Designing an antibody against Dictyostelium mL53

The target is large ribosomal subunit protein mL53 from Dictyostelium: MREKLNLLAKLKSVVYKFDPLNPNTRSIRSFIPLTTCKRSRQLAPECSISFDLGPQNTSPVIDIKFVNGTEKSIKTDTLELMSIVESIELLKKSIRIEEIEKMKTTETTLQDILQPVNKKKDTGAKANR

The starting antibody Fv, numbered sequentially along each chain (H: heavy, L: light; unprefixed residues are the target's): VH: EVQLVESGGGLVQPGGSLRLSCAASEFSIKNSEMSWVRQAPGKGLEWVSVIDEDGNTYYADSVKGRFTISRDNSKNTLYLQMNSLRAEDTGVYYCARLFMRGLLYWGQGTLVTVSS VL: DIQMTQSPSSLSASVGDRVTITCQASQDIDLNLNWYQQKPGKAPKLLIFDANLMLTGVPSRFSASGSGTDFTFTISSLQPEDIATYYCHQSYSDPQTFGQGTRLEIK

Computed backbone of the complex, before any changes:
């Protein structure tokens, strides 16, 4: 796990909105573990993560509130995982703090974050049998 | 709107058998992680069994060897075959579907009474 | 088997009070702890999963924290509709287990 990039950094809240039963949720489901893993939550304990699940969410969306009050909704049904990550990190640059500028100068860091695979598949009922 | 509807509960004598059914609507139980949870009258929740996405099954020690969880994908239905029933098996039986290892969708339950 | 020790077993508090329920696992379960609310005659309702991940529609006065063996569920300002029994549940390993429950009442 790369220590210089935390997707929850500079975020006040993340709301995942989707229907778990809809097949168009591949990208949002792949993104979720990058923010819900123990390390990410420990590094950003002030960021709330919540889930709006059900058929009312016909299009999978990530609603993000940044620490500066900026809000963004990302429709994920046509986005690949990398595009979701890039969208969030680009918005962080507008906050104009040294931590974001240091993250921007380490482009290999983004690739290192994507090395953690889908923890949801690894942590299913297969653990500790 | 997701619905899980349990059926097959009733009064049975010790040593008898019942098969509980849980009909799912608005989602396919194929490759779903599904669970049975029971609650004795006035008592807490007790996990009974799970069938995972790959079809592997696991049981609480109190029911192992007597209960069998299964699913029929063509009927979109989860089952709990309960054999050699005992008085302590009395309770409301819920079926549930997991999401990220939490029991997100619950049925309303079916009552099983084991009494002579 | 992982034992879940939930405390207290019953609790009486006034509207507006801060309520805290704890759950202790007999071994390290990482973040694999879920919280349920059950009202009489109803199925349980998942409120919080994987230690502190919230479902929307759960009032913001509810929160949870913890990892490893020690977990906490908090209602910051108790409301009359919060009368229920609350359960913790470990989903780290099979057999999965619940705490014995905490019955919450209003004074």
């Amino acid at each position: 796990m790369r220590e210089k990039l935390n997707l929850l950094a500079k975020l006040k809240s993340v709301v995942y909105k989707f229907d778990p039963l809809n097949p168009n949720t591949r990208s949002i489901r792949s993104f979720i573990p990058l923010t819900t893993c123990k390390r990410s939550r420990q590094l950003a304990p002030e960021c709330s993560i919540s889930f709006d699940l059900g058929p009312q969410n016909t299009s999978p969306v990530i609603d993000i509130k940044f620490v500066n009050g900026t809000e963004k909704s990302i429709k994920t049904d046509t986005l690949e995982l990398m595009s979701i990550v890039e969208s969030i990190e680009l918005l962080k640059k507008s906050i104009r703090i040294e931590e974001i500028e240091k993250m921007k100068t380490t482009e290999t860091t983004l690739q290192d974050i994507l090395q953690p695979v889908n923890k949801k598949k690894d942590t299913g009922a297969k653990a500790n049998r | 709107e997701v619905q899980l509807v349990e059926s097959g509960g009733g009064l049975v004598q010790p040593g008898g058998s019942l098969r509980l059914s849980c009909a799912a609507s608005e989602f396919s139980i194929k490759n779903s992680e599904m669970s049975w949870v029971r609650q004795a009258p006035g008592k807490g929740l007790e996990w009974v069994s799970v069938i995972d996405e790959d079809g592997n099954t696991y049981y609480a020690d109190s029911v192992k060897g007597r209960f069998t969880i299964s699913r029929d994908n063509s009927k979109n239905t989860l089952y709990l075959q309960m054999n050699s029933l005992r008085a302590e098996d009395t309770g409301v039986y819920y079926c549930a579907r997991l999401f990220m290892r939490g029991l997100l969708y619950w049925g309303q339950g079916t009552l099983v009474t084991v009494s002579s | 088997d992982i034992q879940m020790t939930q405390s207290p077993s019953s609790l009486s508090a006034s509207v507006g009070d801060r309520v805290t329920i704890t759950c202790q696992a007999s071994q390290d379960i990482d973040l694999n702890l879920n919280w349920y609310q059950q009202k009489p005659g109803k199925a349980p309702k998942l409120l919080i999963f994987d230690a502190n991940l919230m479902l929307t529609g759960v009032p913001s006065r509810f929160s949870a924290s913890g990892s490893g063996t020690d977990f906490t569920f908090t209602i910051s300002s108790l409301q009359p509709e919060d009368i229920a029994t609350y359960y913790c549940h470990q989903s780290y390993s099979d057999p999965q287990t619940f705490g014995q429950g905490t019955r919450l009442e209003i004074k």

Every structure and binding outcome here comes from computation rather than experiment.

Problem. Round 1 applies H:Phe99Lys + H:Arg101Ile + L:Leu31Arg to the starting design. H:Phe99, in CDR-H3, rests against Phe18, Pro20, Phe51 and Leu53; L:Leu31 touches Lys38; H:Arg101 has no steady contact. These swaps would impair predicted recognition. True?

Solution. True, and severely: no reliable pose emerges. Lysine probably suits the hydrophobic patch poorly, and arginine may repel Lys38, though neither effect is isolated.

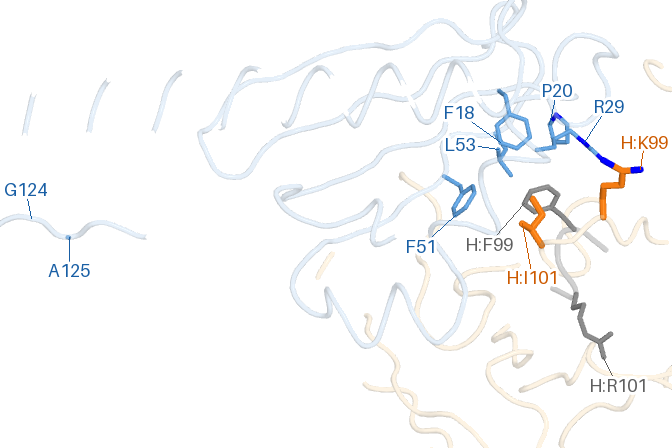
H:Phe99Lys and H:Arg101Ile near Phe18, Pro20, Phe51 and Leu53, with old side chains gray, new ones orange and target residues blue. The close-ups each come from a single predicted structure, whose polar contacts are dashed; the text follows the consensus of the predictions, so the two can differ.

Problem. Round 2 tries H:Tyr58Arg + H:Phe99Leu + H:Arg101Ser + L:Asp94Leu. Of these residues, only H:Phe99 touches the target, at that hydrophobic patch. Is this bad news for binding?

Solution. Yes, predicted binding suffers. H:Leu99 keeps only Pro20, H:Met100 trades Ile32 for Phe18, and L:Asp50 loses its salt bridge to Arg41. Leucine seems too small to cover what the ring covers.

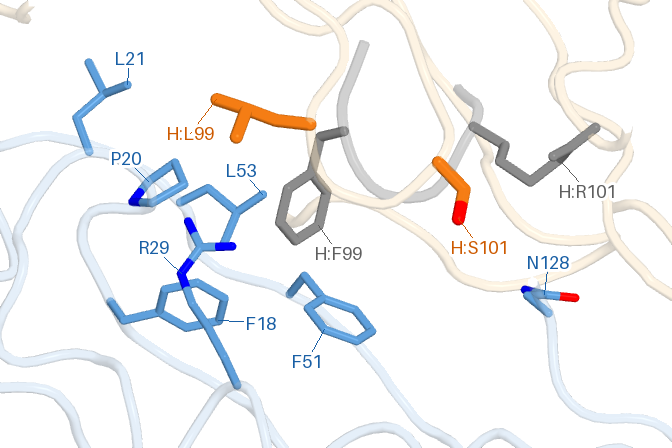
H:Phe99Leu and H:Arg101Ser near Phe18, Pro20, Phe51 and Leu53.

Problem. Round 3 makes L:Leu53Phe + L:Thr56Ser + L:Ser93Trp. In CDR-L2, L:Leu53 nestles among Thr36, Arg41, Ile49 and Phe51, while L:Thr56 hydrogen-bonds to Phe51's backbone and touches Asp52. L:Ser93 has no partner. What happens to the interaction?

Solution. It is predicted to loosen sharply, with no dependable pose. A rigid ring may overfill the niche between the target's helix and strand, although the other swaps could contribute.

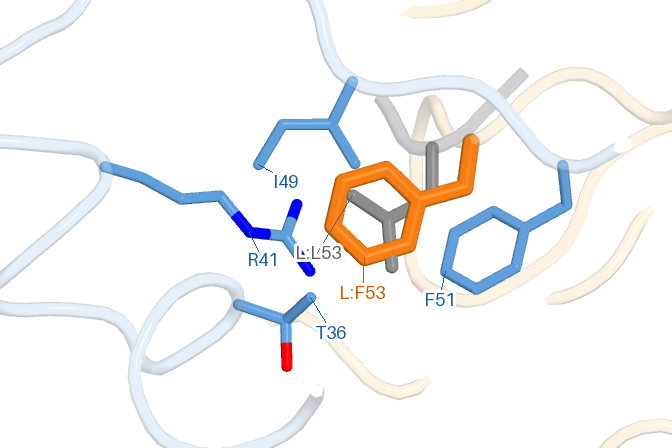
L:Leu53Phe beside Thr36, Arg41, Ile49 and Phe51.

Problem. Round 4 combines H:Arg97Phe + L:Phe49Val + L:Leu53Trp. H:Arg97 leans on Leu21, framework residue L:Phe49 meets Phe51, and L:Leu53 fills its niche. Is predicted binding stronger or weaker?

Solution. Much weaker; the complex cannot be modelled confidently. Crowding at L:53 is again plausible, and valine may be too short to reach Phe51.

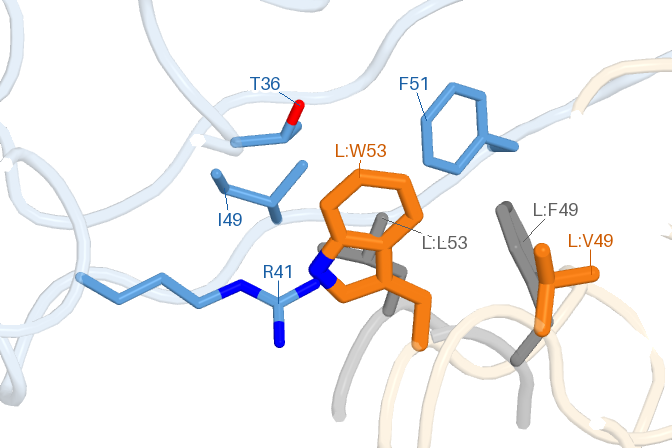
L:Leu53Trp and L:Phe49Val with Thr36, Arg41, Ile49 and Phe51.

Problem. Round 5 tests H:Tyr58Phe + L:Asp50Ser + L:Leu55Arg. L:Asp50 holds Arg41 by a salt bridge and a backbone hydrogen bond, L:Leu55 lies against Leu53, and H:Tyr58 makes no contact. Recognition would be impaired. True?

Solution. True, according to the prediction. L:Ser50 still hydrogen-bonds to Arg41 but offers no charge, L:Arg55 only grazes Phe51 and Leu53, and H:Phe99 slips off Phe51. Both lost charge pairing and poorer hydrophobic packing could be responsible.

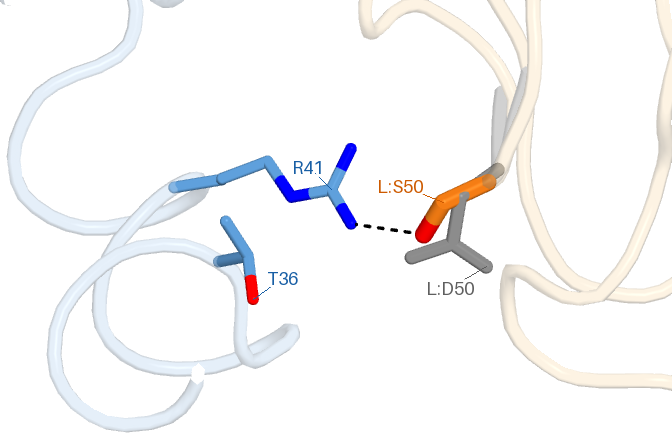
L:Asp50Ser next to Thr36 and Arg41.

Problem. Round 6 introduces H:Asp52Tyr + L:Asp30Gly + L:Pro95Val. L:Asp30, in CDR-L1, forms a salt bridge with Lys38; the others have no steady contacts. Does binding suffer?

Solution. No, the predicted effect is about neutral, and the starting design remains the running best. None of the new residues engages the target, so the Lys38 bridge appears dispensable, perhaps because water competes for it.

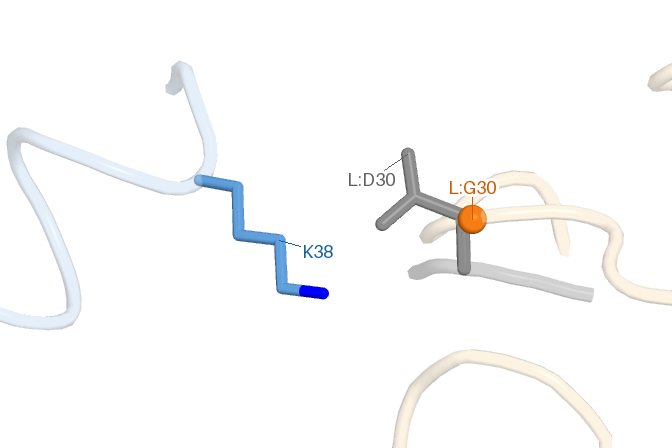
L:Asp30Gly and Lys38.

Problem. Round 7 makes H:Gly102Ile + H:Leu103Phe + L:Ala51Val, at CDR-H3 and CDR-L2 positions that do not steadily touch the target. Say what this does to the interaction.

Solution. The modelled interaction loosens greatly, leaving no trustworthy pose. Contacts do not explain this; these particular side chains may disturb the neighboring binding loops.

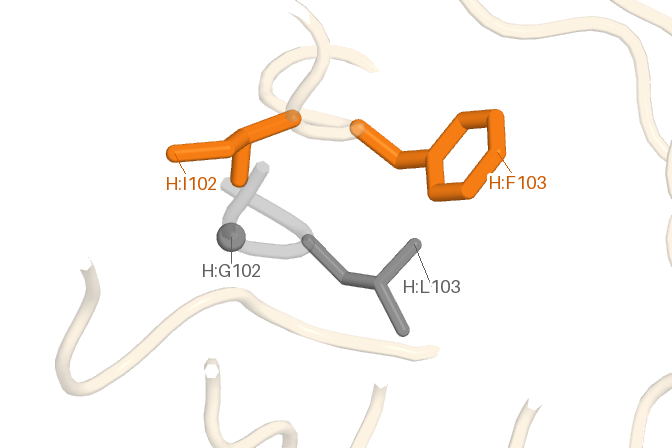
H:Gly102Ile and H:Leu103Phe, with no target residue close enough to draw.

Problem. Round 8 tries H:Phe27Trp + H:Phe99Leu + L:Met54Leu + L:Tyr92Lys. H:Phe27 touches Leu21, H:Phe99 covers the hydrophobic patch, L:Met54 pairs its backbone with Phe51's, and L:Tyr92 has no partner. Stronger or weaker?

Solution. Far weaker in the prediction, with no convincing pose. Leucine at H:99 is a suspect, as in round 2, but the steeper fall suggests the accompanying swaps matter too.

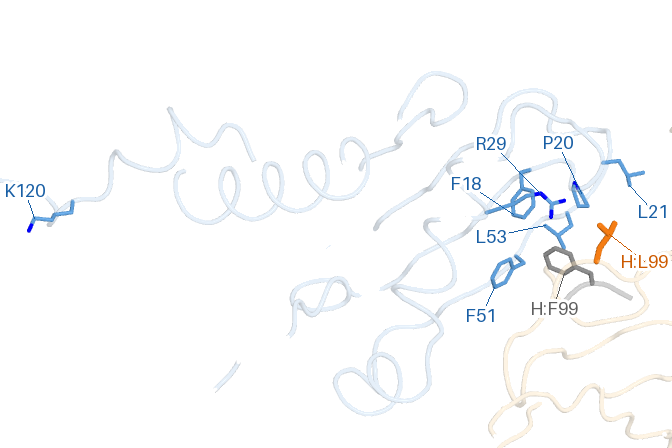
H:Phe99Leu near Phe18, Pro20, Phe51 and Leu53.

Problem. Round 9 applies H:Phe27Ser + L:Met54Phe + L:Thr56Arg. H:Phe27 rests on Leu21, while L:Met54 and L:Thr56 bond backbone to backbone with Phe51, the threonine also packing against Phe51 and Asp52. These swaps would impair recognition. True?

Solution. Not true; predicted recognition improves, and this becomes the running best. H:Ser27 still reaches Leu21, both backbone pairings survive, and L:Arg56 touches Asp52, though it sits near the like-charged Lys17. H:Leu104 now meets Leu53 and H:Tyr105 meets Pro20, so the gain may come from better seating of CDR-H3.

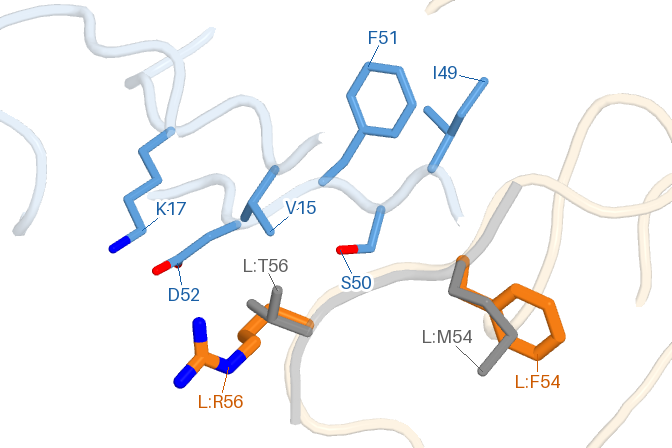
L:Thr56Arg and L:Met54Phe with Lys17, Ile49, Ser50, Phe51 and Asp52.

Problem. Round 10 adds L:Asn32His + L:Ala51Val + L:Leu53Ile to the round 9 design. Only L:Leu53 has target contacts, with Thr36, Arg41, Ile49 and Phe51. Is this bad news for binding?

Solution. No, predicted binding rises, and all three swaps carry forward. L:Ile53 keeps those neighbors and adds Ser50, and L:Leu55 gains Phe51, although H:Met100 leaves Phe51 and the Lys38 salt bridge disappears. Isoleucine may fit the niche more snugly without adding bulk. Valine at L:51, also present in round 7, is evidently tolerable here.

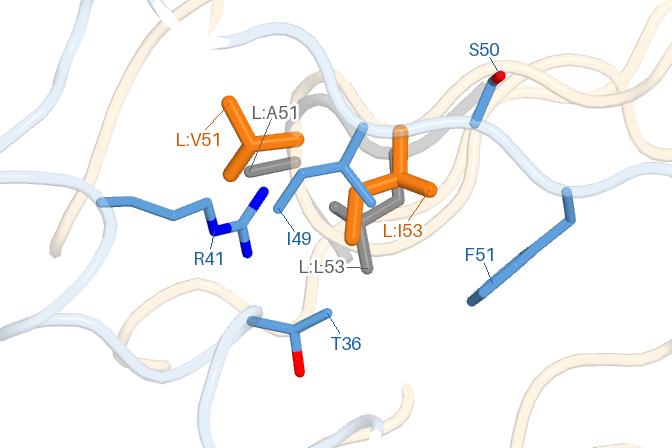
L:Leu53Ile and L:Ala51Val with Thr36, Arg41, Ile49, Ser50 and Phe51.

Problem. Round 11 makes H:Phe99Thr + H:Leu104Val + L:Phe54Val in the round 10 design. H:Phe99 spans the hydrophobic patch, H:Leu104 touches Leu53, and L:Phe54 pairs with Phe51's backbone. What happens to the interaction?

Solution. It is predicted to loosen drastically, and no pose is credible. All three side chains shrink, probably leaving the patch poorly covered. Lysine, leucine and now threonine at H:99 each accompany a decline, though always alongside other swaps.

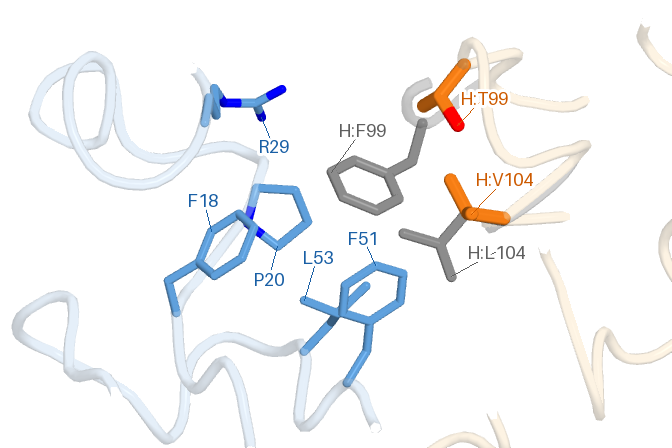
H:Phe99Thr and H:Leu104Val near Phe18, Pro20, Phe51 and Leu53.

Problem. Round 12 applies H:Ser27Phe + L:Phe54Met + L:Arg56Thr to the running best, restoring the original residues. H:Ser27 touches Leu21, L:Phe54 and L:Arg56 pair with Phe51's backbone, and the arginine now forms a salt bridge with Asp52. Stronger or weaker?

Solution. Predicted binding is much weaker, and the pose shifts. L:Met54 and L:Thr56 gain hydrogen bonds to the backbones of Ile49 and Asp52 respectively, but the Asp52 bridge goes. H:Val2 gains Leu21 while H:Arg97 and H:Tyr105 lose it, H:Arg97 approaches the like-charged Arg29, and L:Ile53 leaves Ser50. Even a restored Lys38 bridge does not compensate. The round 9 swaps matter as a group, probably by setting how the antibody sits.

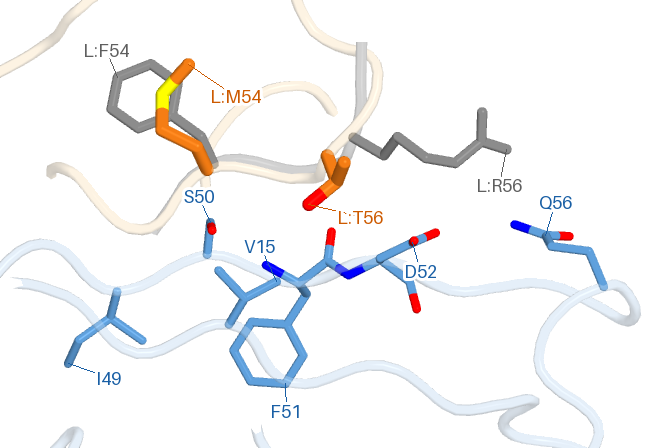
L:Arg56Thr and L:Phe54Met along Ile49, Ser50, Phe51 and Asp52.

Problem. Round 13 tests H:Ser27Thr + H:Met100Tyr + L:Leu31Val on the running best. H:Ser27 meets Leu21, H:Met100 lies on helical Ile32 and Pro33, and L:Leu31 contacts Lys38 and Arg41. Recognition would be impaired. True?

Solution. True, the predicted loss is large. All three positions keep their partners, and H:Tyr100 adds packing and a hydrogen bond to Arg29's backbone, yet the pose moves. The contacts leave the loss unexplained; the stiffer tyrosine might push the antibody out of position.

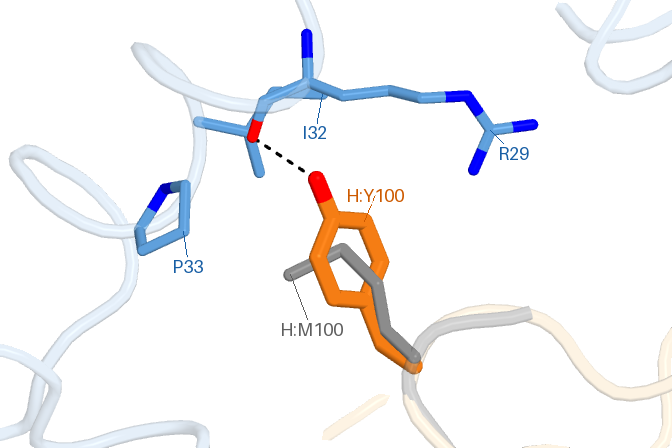
H:Met100Tyr beside Arg29, Ile32 and Pro33.

Problem. Round 14 brings H:Met34Leu + H:Gly102Thr + H:Leu103Pro + L:Arg56Asn to the running best. The heavy-chain residues have no steady contacts; L:Arg56 pairs with Phe51's backbone and forms a salt bridge with Asp52. Is this bad news for binding?

Solution. No, predicted binding rises, and all four swaps are kept. L:Asn56 gives up the bridge but retains the Phe51 pairing and Asp52 packing, and adds a hydrogen bond to Leu53's backbone. Its short amide may suit the strand edge, while threonine and proline may steady CDR-H3 without touching the target. Their separate contributions are unknown.

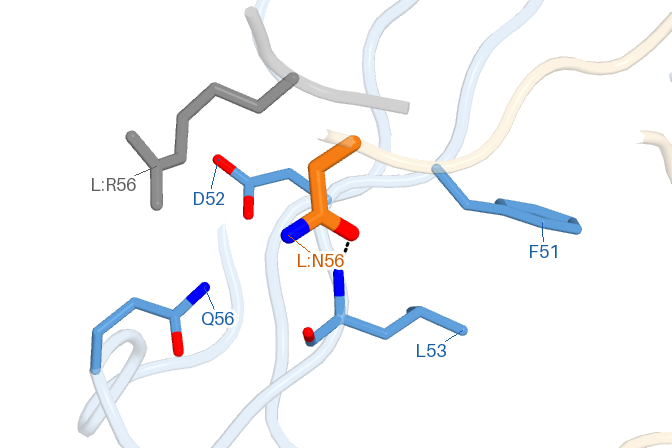
L:Arg56Asn with Phe51, Asp52, Leu53 and Gln56.

The best design overall accumulates rounds 9, 10 and 14. It has a confidently modelled interface and is predicted to bind far better than the start: VH: EVQLVESGGGLVQPGGSLRLSCAASESSIKNSELSWVRQAPGKGLEWVSVIDEDGNTYYADSVKGRFTISRDNSKNTLYLQMNSLRAEDTGVYYCARLFMRTPLYWGQGTLVTVSS VL: DIQMTQSPSSLSASVGDRVTITCQASQDIDLHLNWYQQKPGKAPKLLIFDVNIFLNGVPSRFSASGSGTDFTFTISSLQPEDIATYYCHQSYSDPQTFGQGTRLEIK

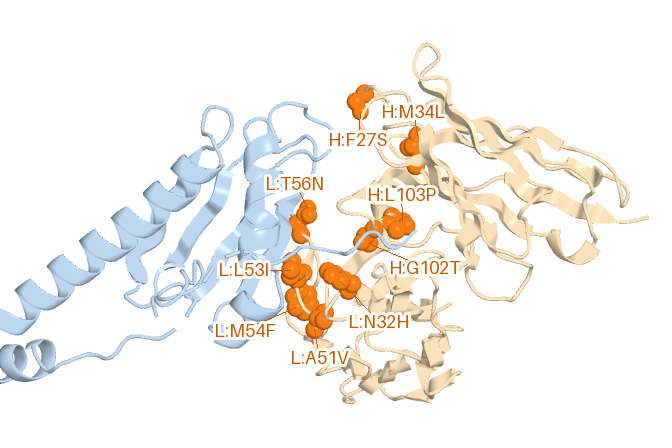
The final complex, with the target pale blue, the antibody pale orange and side chains that differ from the start as orange spheres.

The predictions favor phenylalanine at H:99 over the patch of Phe18, Pro20, Phe51 and Leu53, flanked by H:Met100 on Ile32 and Pro33, with H:Ser27, H:Arg97 and H:Tyr105 around Leu21. In the light chain, they favor a compact aliphatic side chain at L:53, hydrophobic L:Phe49 and L:Leu55 against Phe51, and backbone pairing with the target strand through L:Phe54 and L:Asn56. L:Asp50 and L:Asn52 supply hydrogen bonds to Arg41, while salt bridges to Lys38 and Asp52 appear optional.

Although every round changes several residues together, the predictions argue against smaller or charged residues at H:99, aromatic rings at L:53, tyrosine at H:100, and arginine at L:31 or L:55. Extra contacts appear to help only when the antibody stays well seated on the hydrophobic patch and the strand edge.